# Designing a minibinder for a bacterial DUF695 domain-containing protein

Target sequence: MSDDQNTIYTFDYFINSWQDASQEMKDIFIELKEYLEQMEGVSFDFKGRAGISYSLRAKHDNQKDRELFAMIDVIDDDPENRWLSICFYGDLITDPDDVGDLVPEGLLGEDAHCFDLYEPDAGEVSYLKERLKEACINASK

Starting binder: MKELTEKEKEKEGRKAKRIFRFLILRFLEKIEEEEEEGEEESMEELSEVIDYIMDRFSPYMSDEFTKWAKRMLKLLVEELNKQ

Predicted starting complex, target first:
Amino acid sequence: MSDDQNTIYTFDYFINSWQDASQEMKDIFIELKEYLEQMEGVSFDFKGRAGISYSLRAKHDNQKDRELFAMIDVIDDDPENRWLSICFYGDLITDPDDVGDLVPEGLLGEDAHCFDLYEPDAGEVSYLKERLKEACINASK
Amino acid sequence: MKELTEKEKEKEGRKAKRIFRFLILRFLEKIEEEEEEGEEESMEELSEVIDYIMDRFSPYMSDEFTKWAKRMLKLLVEELNKQ
């Protein structure tokens, strides 16, 4: 009763439920997942909490101590104006443009290096894809 | 350093909200993974998280931030009641 109706537990269910507002952000969220799907050894865990966030966690098969190498969150505290927050462990990426922010304990108790995407911007998406690939490669080692 | 611009204050407020949200989500994740679950222990952890947030973010305690934070805490309580 409390779980399946109020907790969105699959990516596809969430995407199908996401109508009308912020469709460009929805498209980018899908694009980032598809980009990660092209990488070998990557699997996902998805957890939706309506009104708070919908989290897509990417893990590489080779990781032993961490449960993810990247977390892509759809921020849902205003469902009419969703945006994306993409977080990494800082030791898995570089941030050559210095646009990320430190979030203390933001990834399962460890410090996170996070990027906010408030508006659809192809350059920012490309930058994030570079960070995603970088993180995956480093997580696979 | 200099006085913060309106854009910089806005950025700091967004950081505060992000940290608040992540602490709430981290707490919920611990509960769902069924680590050390006692009702009393969970309430102590929640109280500590709230105290940390209120202390760290007191410079950003606008009416808007406070209203938002109360809404997040209400959602947290609702999630706990589903458990």
């Amino acid at each position: 009763m409390s779980d399946d109706q109020n907790t969105i537990y699959t990516f596809d269910y969430f995407i199908n439920s996401w109508q009308d507002a912020s469709q460009e952000m929805k498209d980018i969220f899908i694009e980032l997942k598809e980009y990660l799907e092209q990488m070998e050894g990557v699997s996902f865990d998805f957890k939706g909490r309506a009104g708070i966030s919908y989290s897509l966690r990417a893990k590489h098969d080779n990781q032993k101590d961490r449960e993810l190498f990247a977390m892509i969150d759809v921020i849902d505290d205003d469902p009419e104006n969703r945006w994306l927050s993409i977080c990494f462990y800082g030791d898995l990426i570089t941030d050559p443009d210095d646009v990320g922010d430190l979030v203390p304990e933001g990834l399962l108790g460890e410090d996170a290096h996070c990027f906010d995407l408030y508006e659809p911007d192809a350059g920012e998406v490309s930058y994030l894809k570079e960070r995603l690939k970088e993180a995956c490669i480093n997580a696979s080692k | 350093m200099k006085e913060l611009t309106e854009k910089e204050k806005e950025k700091e407020g967004r950081k505060a909200k992000r940290i608040f949200r992540f602490l709430i989500l981290r707490f919920l994740e611990k509960i769902e993974e069924e680590e050390e679950e006692g009702e009393e222990e969970s309430m102590e952890e929640l109280s500590e998280v709230i105290d940390y947030i209120m202390d760290r973010f007191s410079p950003y305690m606008s009416d808007e931030f406070t209203k938002w934070a109360k809404r997040m805490l209400k959602l947290l309580v609702e999630e706990l009641n589903k458990q």

All structures and outcomes described here were computed, so they are plausible predictions that no measurement has verified.

## The middle of helix 1

The first trial put histidine in place of the binder's Phe22, which lay against the target's Cys87 and Gly106. Relative to the starting design, the variant was predicted to bind about the same, and it was not kept. It could not be placed reliably on the target, leaving histidine's contacts unknown.

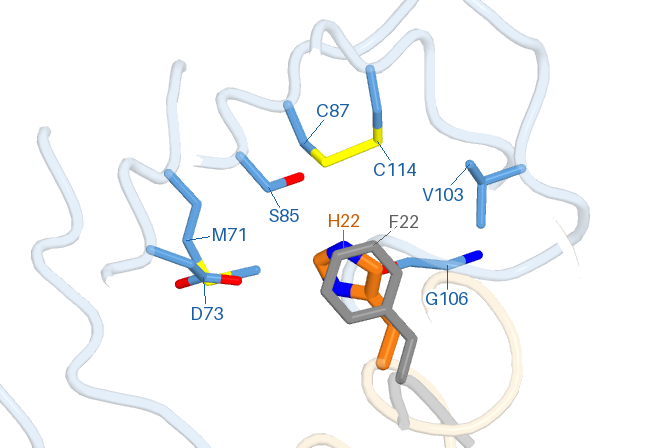
Histidine in place of Phe22 near target Cys87, Val103 and Gly106, with the old side chain gray, the new one orange and target residues blue. Dashes in these pictures mark polar contacts in a single prediction; the description keeps to bonds found in a majority of the models.

Next came asparagine in place of Arg26, which grazed target Glu105 and Gly109. The swap was expected to raise affinity, and the variant became the current lead. Asn26 hydrogen-bonded to the backbone of target Glu105, suggesting that an amide suited this loop.

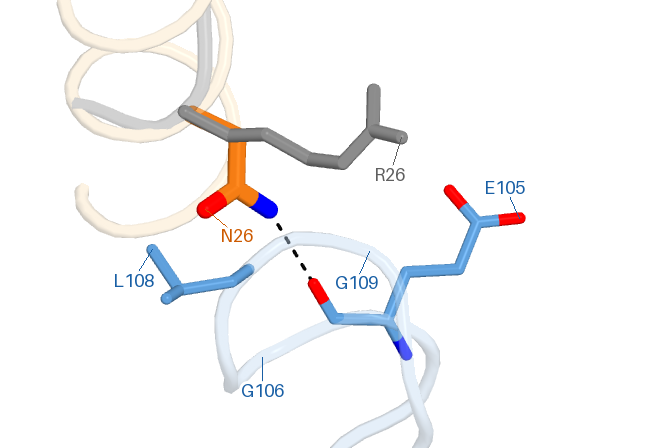
Asparagine in place of Arg26, beside target Glu105, Gly106, Leu108 and Gly109.

## Across helices 1 and 3

The third trial put leucine in place of Lys15, aspartate in place of Glu29 and phenylalanine in place of Trp68. Lys15 had formed a salt bridge with target Asp101, Glu29 had paired with target Lys47 and Arg57, and Trp68 had hydrogen-bonded to target Asp77. Predicted binding hardly changed, so the current lead stayed. Leu15 skimmed target Leu102, Asp29 paired with target Lys47 and Arg49, and Phe68 rested on Asp77 without a hydrogen bond. The lost bonds may have been dispensable.

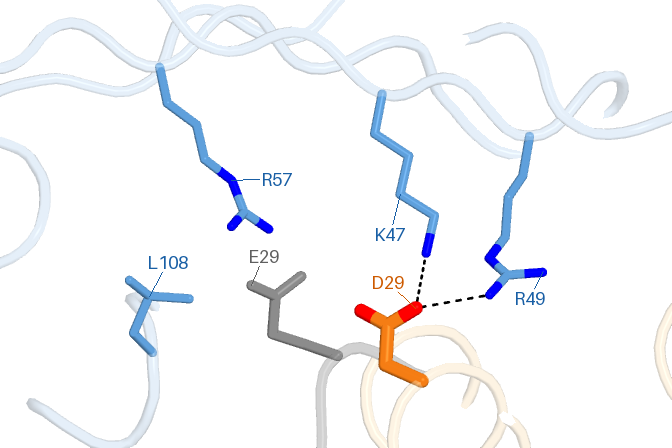
Aspartate in place of Glu29, near target Lys47, Arg49 and Arg57.

Glutamate in place of Ile19 came with asparagine in place of Glu79. The old residues only brushed target Val103 and Arg49, respectively. The pair appeared highly beneficial to predicted binding and was carried forward. Glu19 found no lasting partner, Asn79 grazed target Arg49 and Ile52, and binder Arg18 settled against target Asp101. These modest changes did not explain so large a gain.

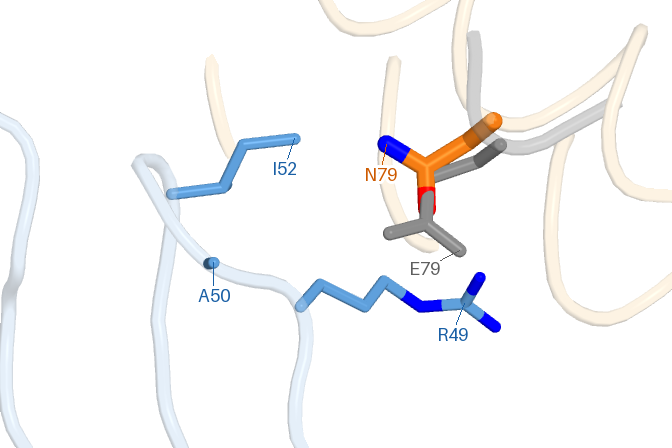
Asparagine in place of Glu79, near target Arg49, Ala50 and Ile52.

Glutamine was evaluated in place of Met72, which leaned on target Asp77. It hurt predicted binding badly and was dropped. Gln72 made only glancing contact with target Gly51, Ile52 and Asp77. In this setting, the polar amide apparently gained no bond to repay the lost packing.

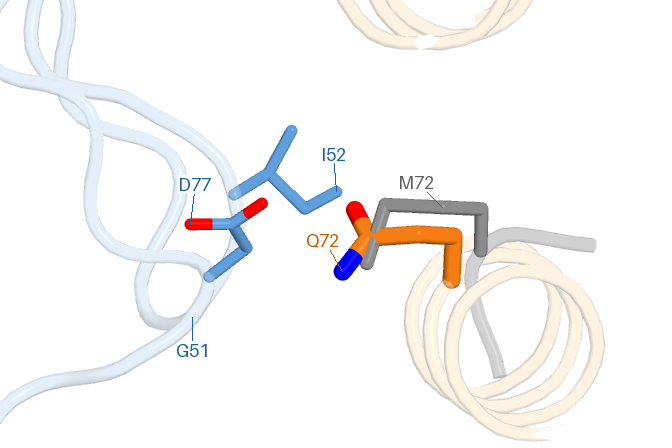
Glutamine in place of Met72, near target Gly51, Ile52 and Asp77.

## Around the target's Lys47, Arg49 and Arg57

The sixth trial put tyrosine in place of Glu29, which formed salt bridges with target Lys47 and Arg57 and touched Leu108. Relative to the current lead, the variant was predicted to bind worse, and it was discarded. Tyr29 kept only the Leu108 contact, suggesting that this basic patch preferred a negative charge.

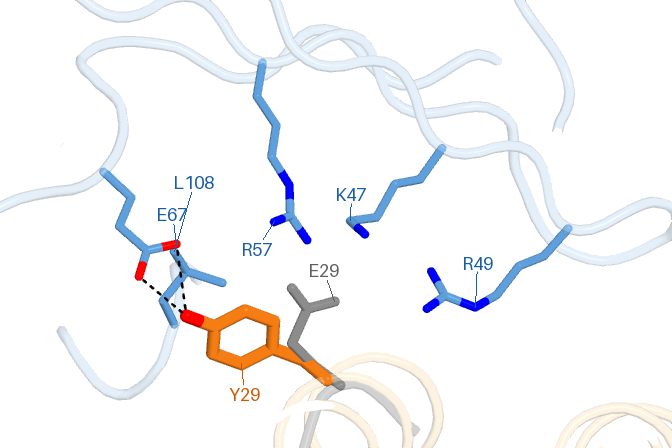
Tyrosine in place of Glu29, near target Lys47, Arg57 and Leu108.

Alanine in place of Ile24 was combined with asparagine in place of Leu28. Ile24 had brushed target Ile52, while Leu28 lay along target Arg49. The swaps were expected to lower affinity sharply and were not kept. No reliable bound arrangement emerged. Lost hydrophobic surface was a plausible cause, though neither swap was tested alone.

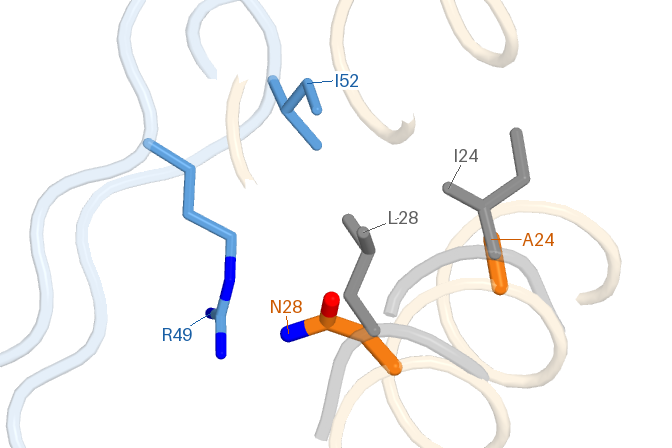
Asparagine in place of Leu28 and alanine in place of Ile24, near target Arg49 and Ile52.

## Nonpolar contacts and their charged neighbors

The eighth trial put leucine in place of Phe22, aspartate in place of Glu29 and alanine in place of Leu75. On the target, Phe22 had touched Met71, Val103 and Gly106, Glu29 had paired with Lys47 and Arg57, and Leu75 had covered Gly51 and Ile52. The predicted change in binding was an increase, and all three swaps were kept. Leu22 retained Val103 and Gly106, Asp29 paired with Arg49 and Arg57, and Ala75 kept its predecessor's partners. Binder Lys15, Arg18 and Glu19 gained packing, while several contacts with target Asp77 disappeared. The smaller side chains may together have let the binder reseat.

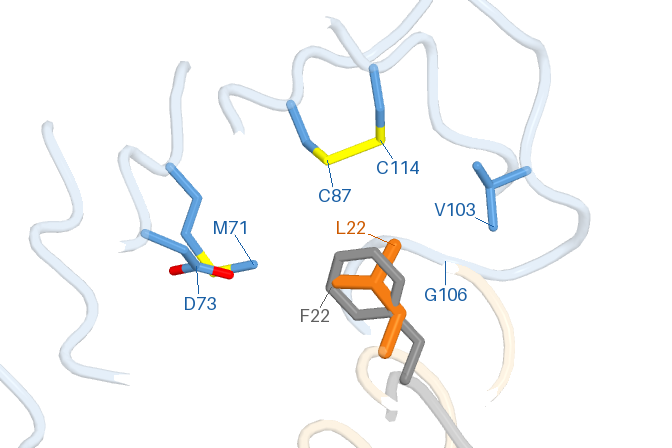
Leucine in place of Phe22, near target Met71, Val103 and Gly106.

Then came lysine in place of Arg18, lysine in place of Glu33 and glutamine in place of Met72. Arg18 had paired with target Asp101 and Asp116, Glu33 sat near the like-charged target Glu67, and Met72 now touched target Ile52. The combination appeared beneficial to modelled binding and became the current lead. Lys18 preserved the salt bridges, Lys33 paired with Glu67, and Gln72 hydrogen-bonded to the backbone of target Gly51. Relieved repulsion may have helped. Glutamine, costly earlier, now had a bonding partner, although its own contribution was not isolated.

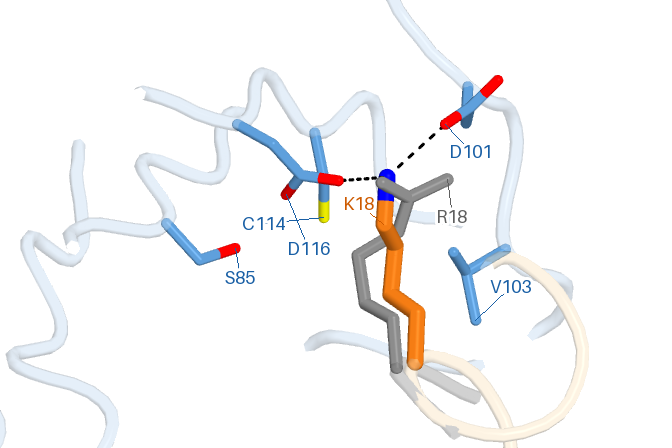
Lysine in place of Arg18, near target Asp101, Val103 and Asp116.

The tenth trial evaluated arginine in place of Glu19, glutamate in place of Asp29 and glutamine in place of Glu32. On the target, Glu19 had touched Val103, Asp29 had paired with Arg49 and Arg57, and Glu32 with Lys47 and Arg49. The set greatly hurt predicted binding and was dropped. Arg19 still touched Val103, but Glu29 lost Arg49 and approached target Glu67, while Gln32 offered Arg49 only a hydrogen bond. Poorer charge matching was a likely cause.

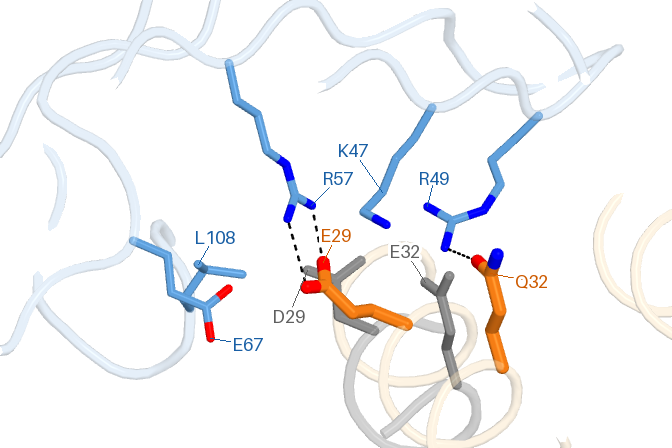
Glutamate in place of Asp29 and glutamine in place of Glu32, near target Lys47, Arg49, Arg57 and Glu67.

## The binder's periphery

Proline in place of Glu6, glutamate in place of Lys11 and isoleucine in place of Gln83 changed residues that had no persistent target contact. Relative to the current lead, the variant was predicted to bind better, and it was carried forward. Pro6 stayed clear of the target, Ile83 grazed target Arg49, and Glu11 sat near the like-charged target Asp101. The contacts did not account for the gain.

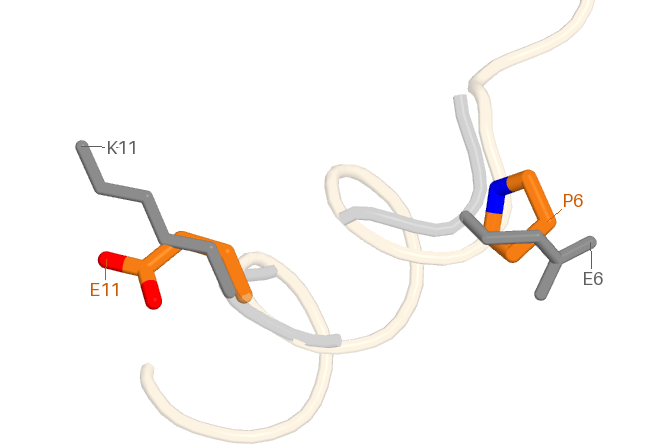
Glutamate in place of Lys11 and proline in place of Glu6, with no target residue close enough to draw.

The next trial put leucine in place of Phe20, methionine in place of Glu45 and alanine in place of Ser58, again at positions without steady target contacts. These swaps were expected to lower affinity and were discarded. The new residues made no lasting contact either, but binder Ile24 lost its hold on target Ile52, hinting at an indirect shift.

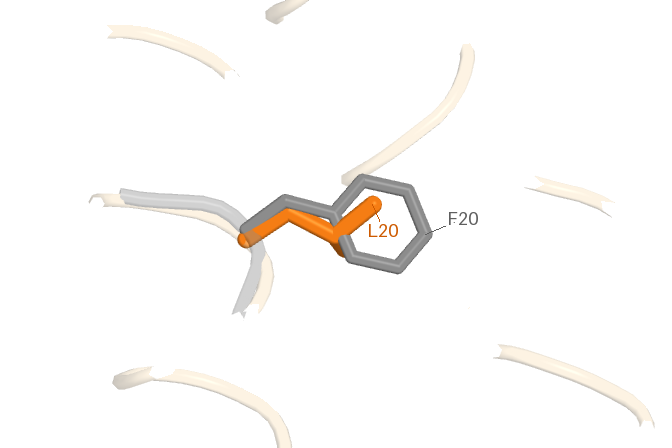
Leucine in place of Phe20, with no target residue close enough to draw.

## Along the binding face

Glutamine in place of Leu25 accompanied glutamate in place of Asp29 and tyrosine in place of Lys33. On the target, Leu25 had rested on Arg49 and Ile52, Asp29 had paired with Arg49 and Arg57, and Lys33 only skimmed Glu67. Predicted binding decreased, so the current lead stayed. Gln25 hydrogen-bonded to target Ser53 and Asp73, Glu29 kept the salt bridges, and Tyr33 found no partner. Binder Arg21 lost target Ile52, and binder Asn26 lost its bond to target Leu108. The new bonds may not have repaid these combined losses.

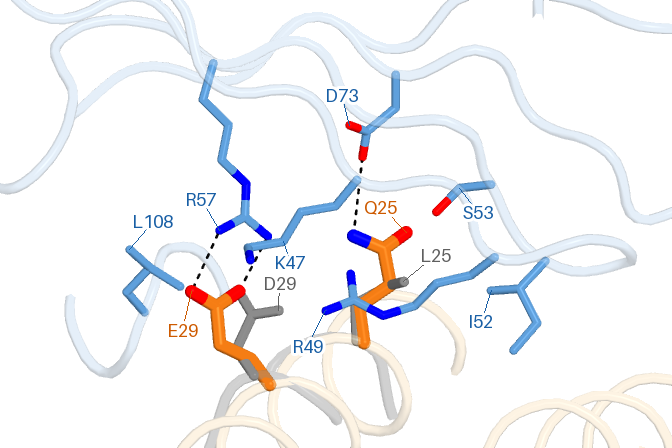
Glutamate in place of Asp29 and glutamine in place of Leu25, near target Arg49, Ser53, Arg57 and Asp73.

The fourteenth trial put phenylalanine in place of Lys18, glutamine in place of Ala75 and tyrosine in place of Leu76. Lys18 had paired with target Asp101 and Asp116, Ala75 sat against target Gly51 and Ile52, and Leu76 grazed Ile52. The set appeared severely detrimental to predicted binding and was dropped. Its position on the target was uncertain, but lost charge and added bulk were both possible causes.

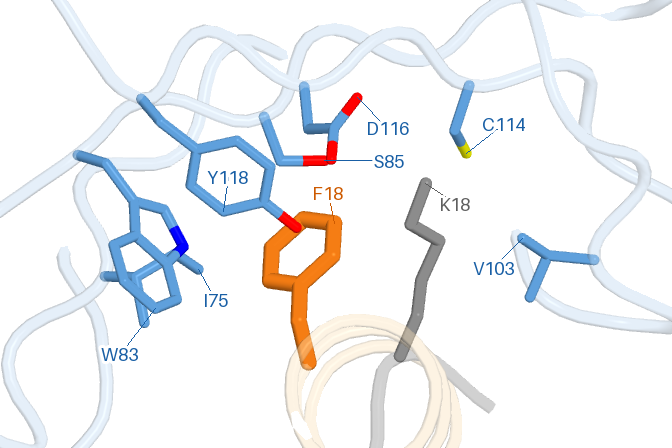
Phenylalanine in place of Lys18, near target Val103, Cys114 and Asp116.

Glutamate in place of Leu25, glutamine in place of Asn26 and histidine in place of Lys33 were evaluated together. On the target, Leu25 had touched Arg49 and Ile52, Asn26 had bonded to the backbone of Glu105, Gly106 and Leu108, and Lys33 had brushed Glu67. The swaps neither helped nor hurt predicted binding and were not kept. Glu25 bonded to target Ser53 and Arg57 but approached the like-charged Asp73. Gln26 still bonded to the loop backbone, while His33 had no steady contact. Gains and losses may have canceled.

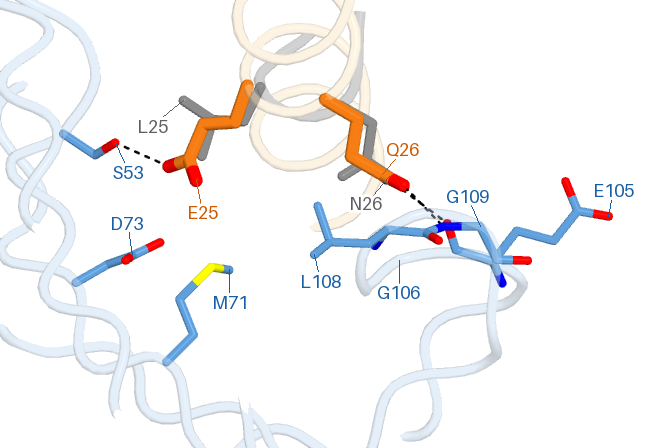
Glutamine in place of Asn26 and glutamate in place of Leu25, near target Ser53, Asp73, Glu105 and Leu108.

## The salt bridges of helix 1

The sixteenth trial put isoleucine in place of Lys18, serine in place of Asp29 and lysine in place of Glu32. Lys18 had paired with target Asp101 and Asp116, and the two acids with the basic patch around target Arg49. Relative to the current lead, the variant was predicted to bind far worse, and it was discarded. It could not be positioned with confidence, plausibly because charge pairing was disrupted at both ends of the interface.

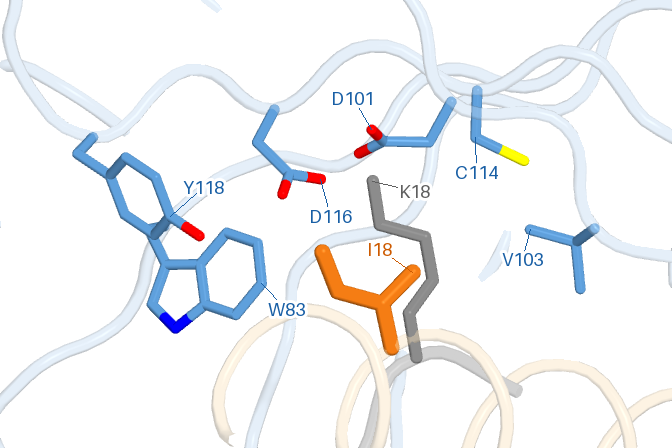
Isoleucine in place of Lys18, overlaid on the earlier design's pose near target Asp101, Val103 and Asp116.

Valine in place of Arg14 came with lysine in place of Glu19 and alanine in place of Glu32. On the target, Arg14 had paired with Asp101 and Asp116, Glu19 had touched Val103, and Glu32 had paired with Lys47 and Arg49. The swaps were expected to lower affinity steeply and were dropped. Val14 merely grazed target Tyr118, and Ala32 skimmed Arg49. Lys19 kept Val103 and bonded to the backbone of target Pro104, which apparently could not offset the lost salt bridges.

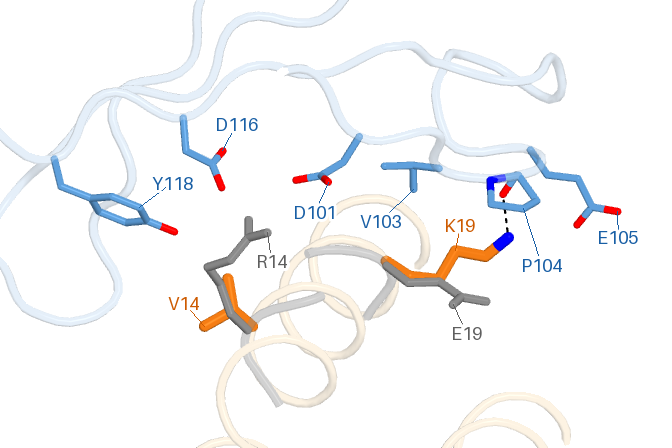
Lysine in place of Glu19 and valine in place of Arg14, near target Asp101, Val103, Pro104 and Asp116.

## The resulting interface

The best design came from the eleventh trial and carried the swaps of the second, fourth, eighth and ninth as well. It was predicted to bind far better than the start, through a confidently modelled interface.

Final binder: MKELTPKEKEEEGRKAKKEFRLLILNFLDKIEKEEEEGEEESMEELSEVIDYIMDRFSPYMSDEFTKWAKRQLKALVENLNKI

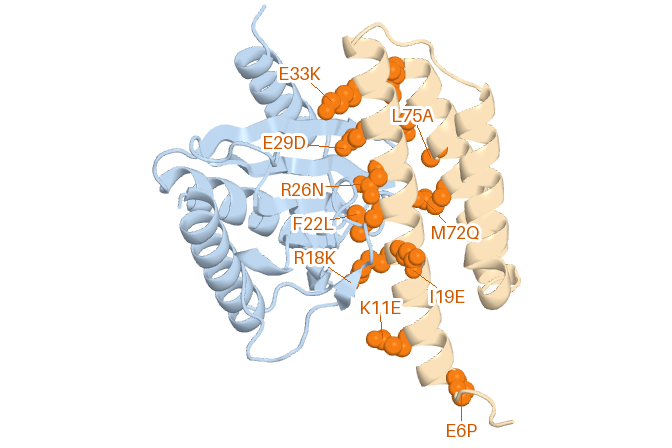
The whole final complex, with the target pale blue, the binder pale orange and side chains that differ from the start as orange spheres.

The predictions favored a helix 1 with oppositely charged ends to its binding face. Binder Arg14 and Lys18 met target Asp101 and Asp116, while binder Asp29 and Glu32 met target Lys47, Arg49 and Arg57. Between them, binder Leu22 lay against target Val103 and Gly106, and binder Arg21, Ile24, Leu25 and Leu28 covered the surface around target Ile52 and Arg49. An amide at binder position 26 suited the backbone of the target's Glu105 loop. On helix 3, binder Trp68 bonded to target Asp77, small Ala75 fitted against target Gly51 and Ile52, and Gln72 and Asn79 reached nearby backbone.

The predictions argued against removing the charges at binder positions 14, 18, 29 and 32, making position 19 basic, or trimming Ile24 and Leu28 together. Most of that evidence came from combined swaps, and glutamine at position 72 showed that a residue's predicted value could depend on the swaps around it.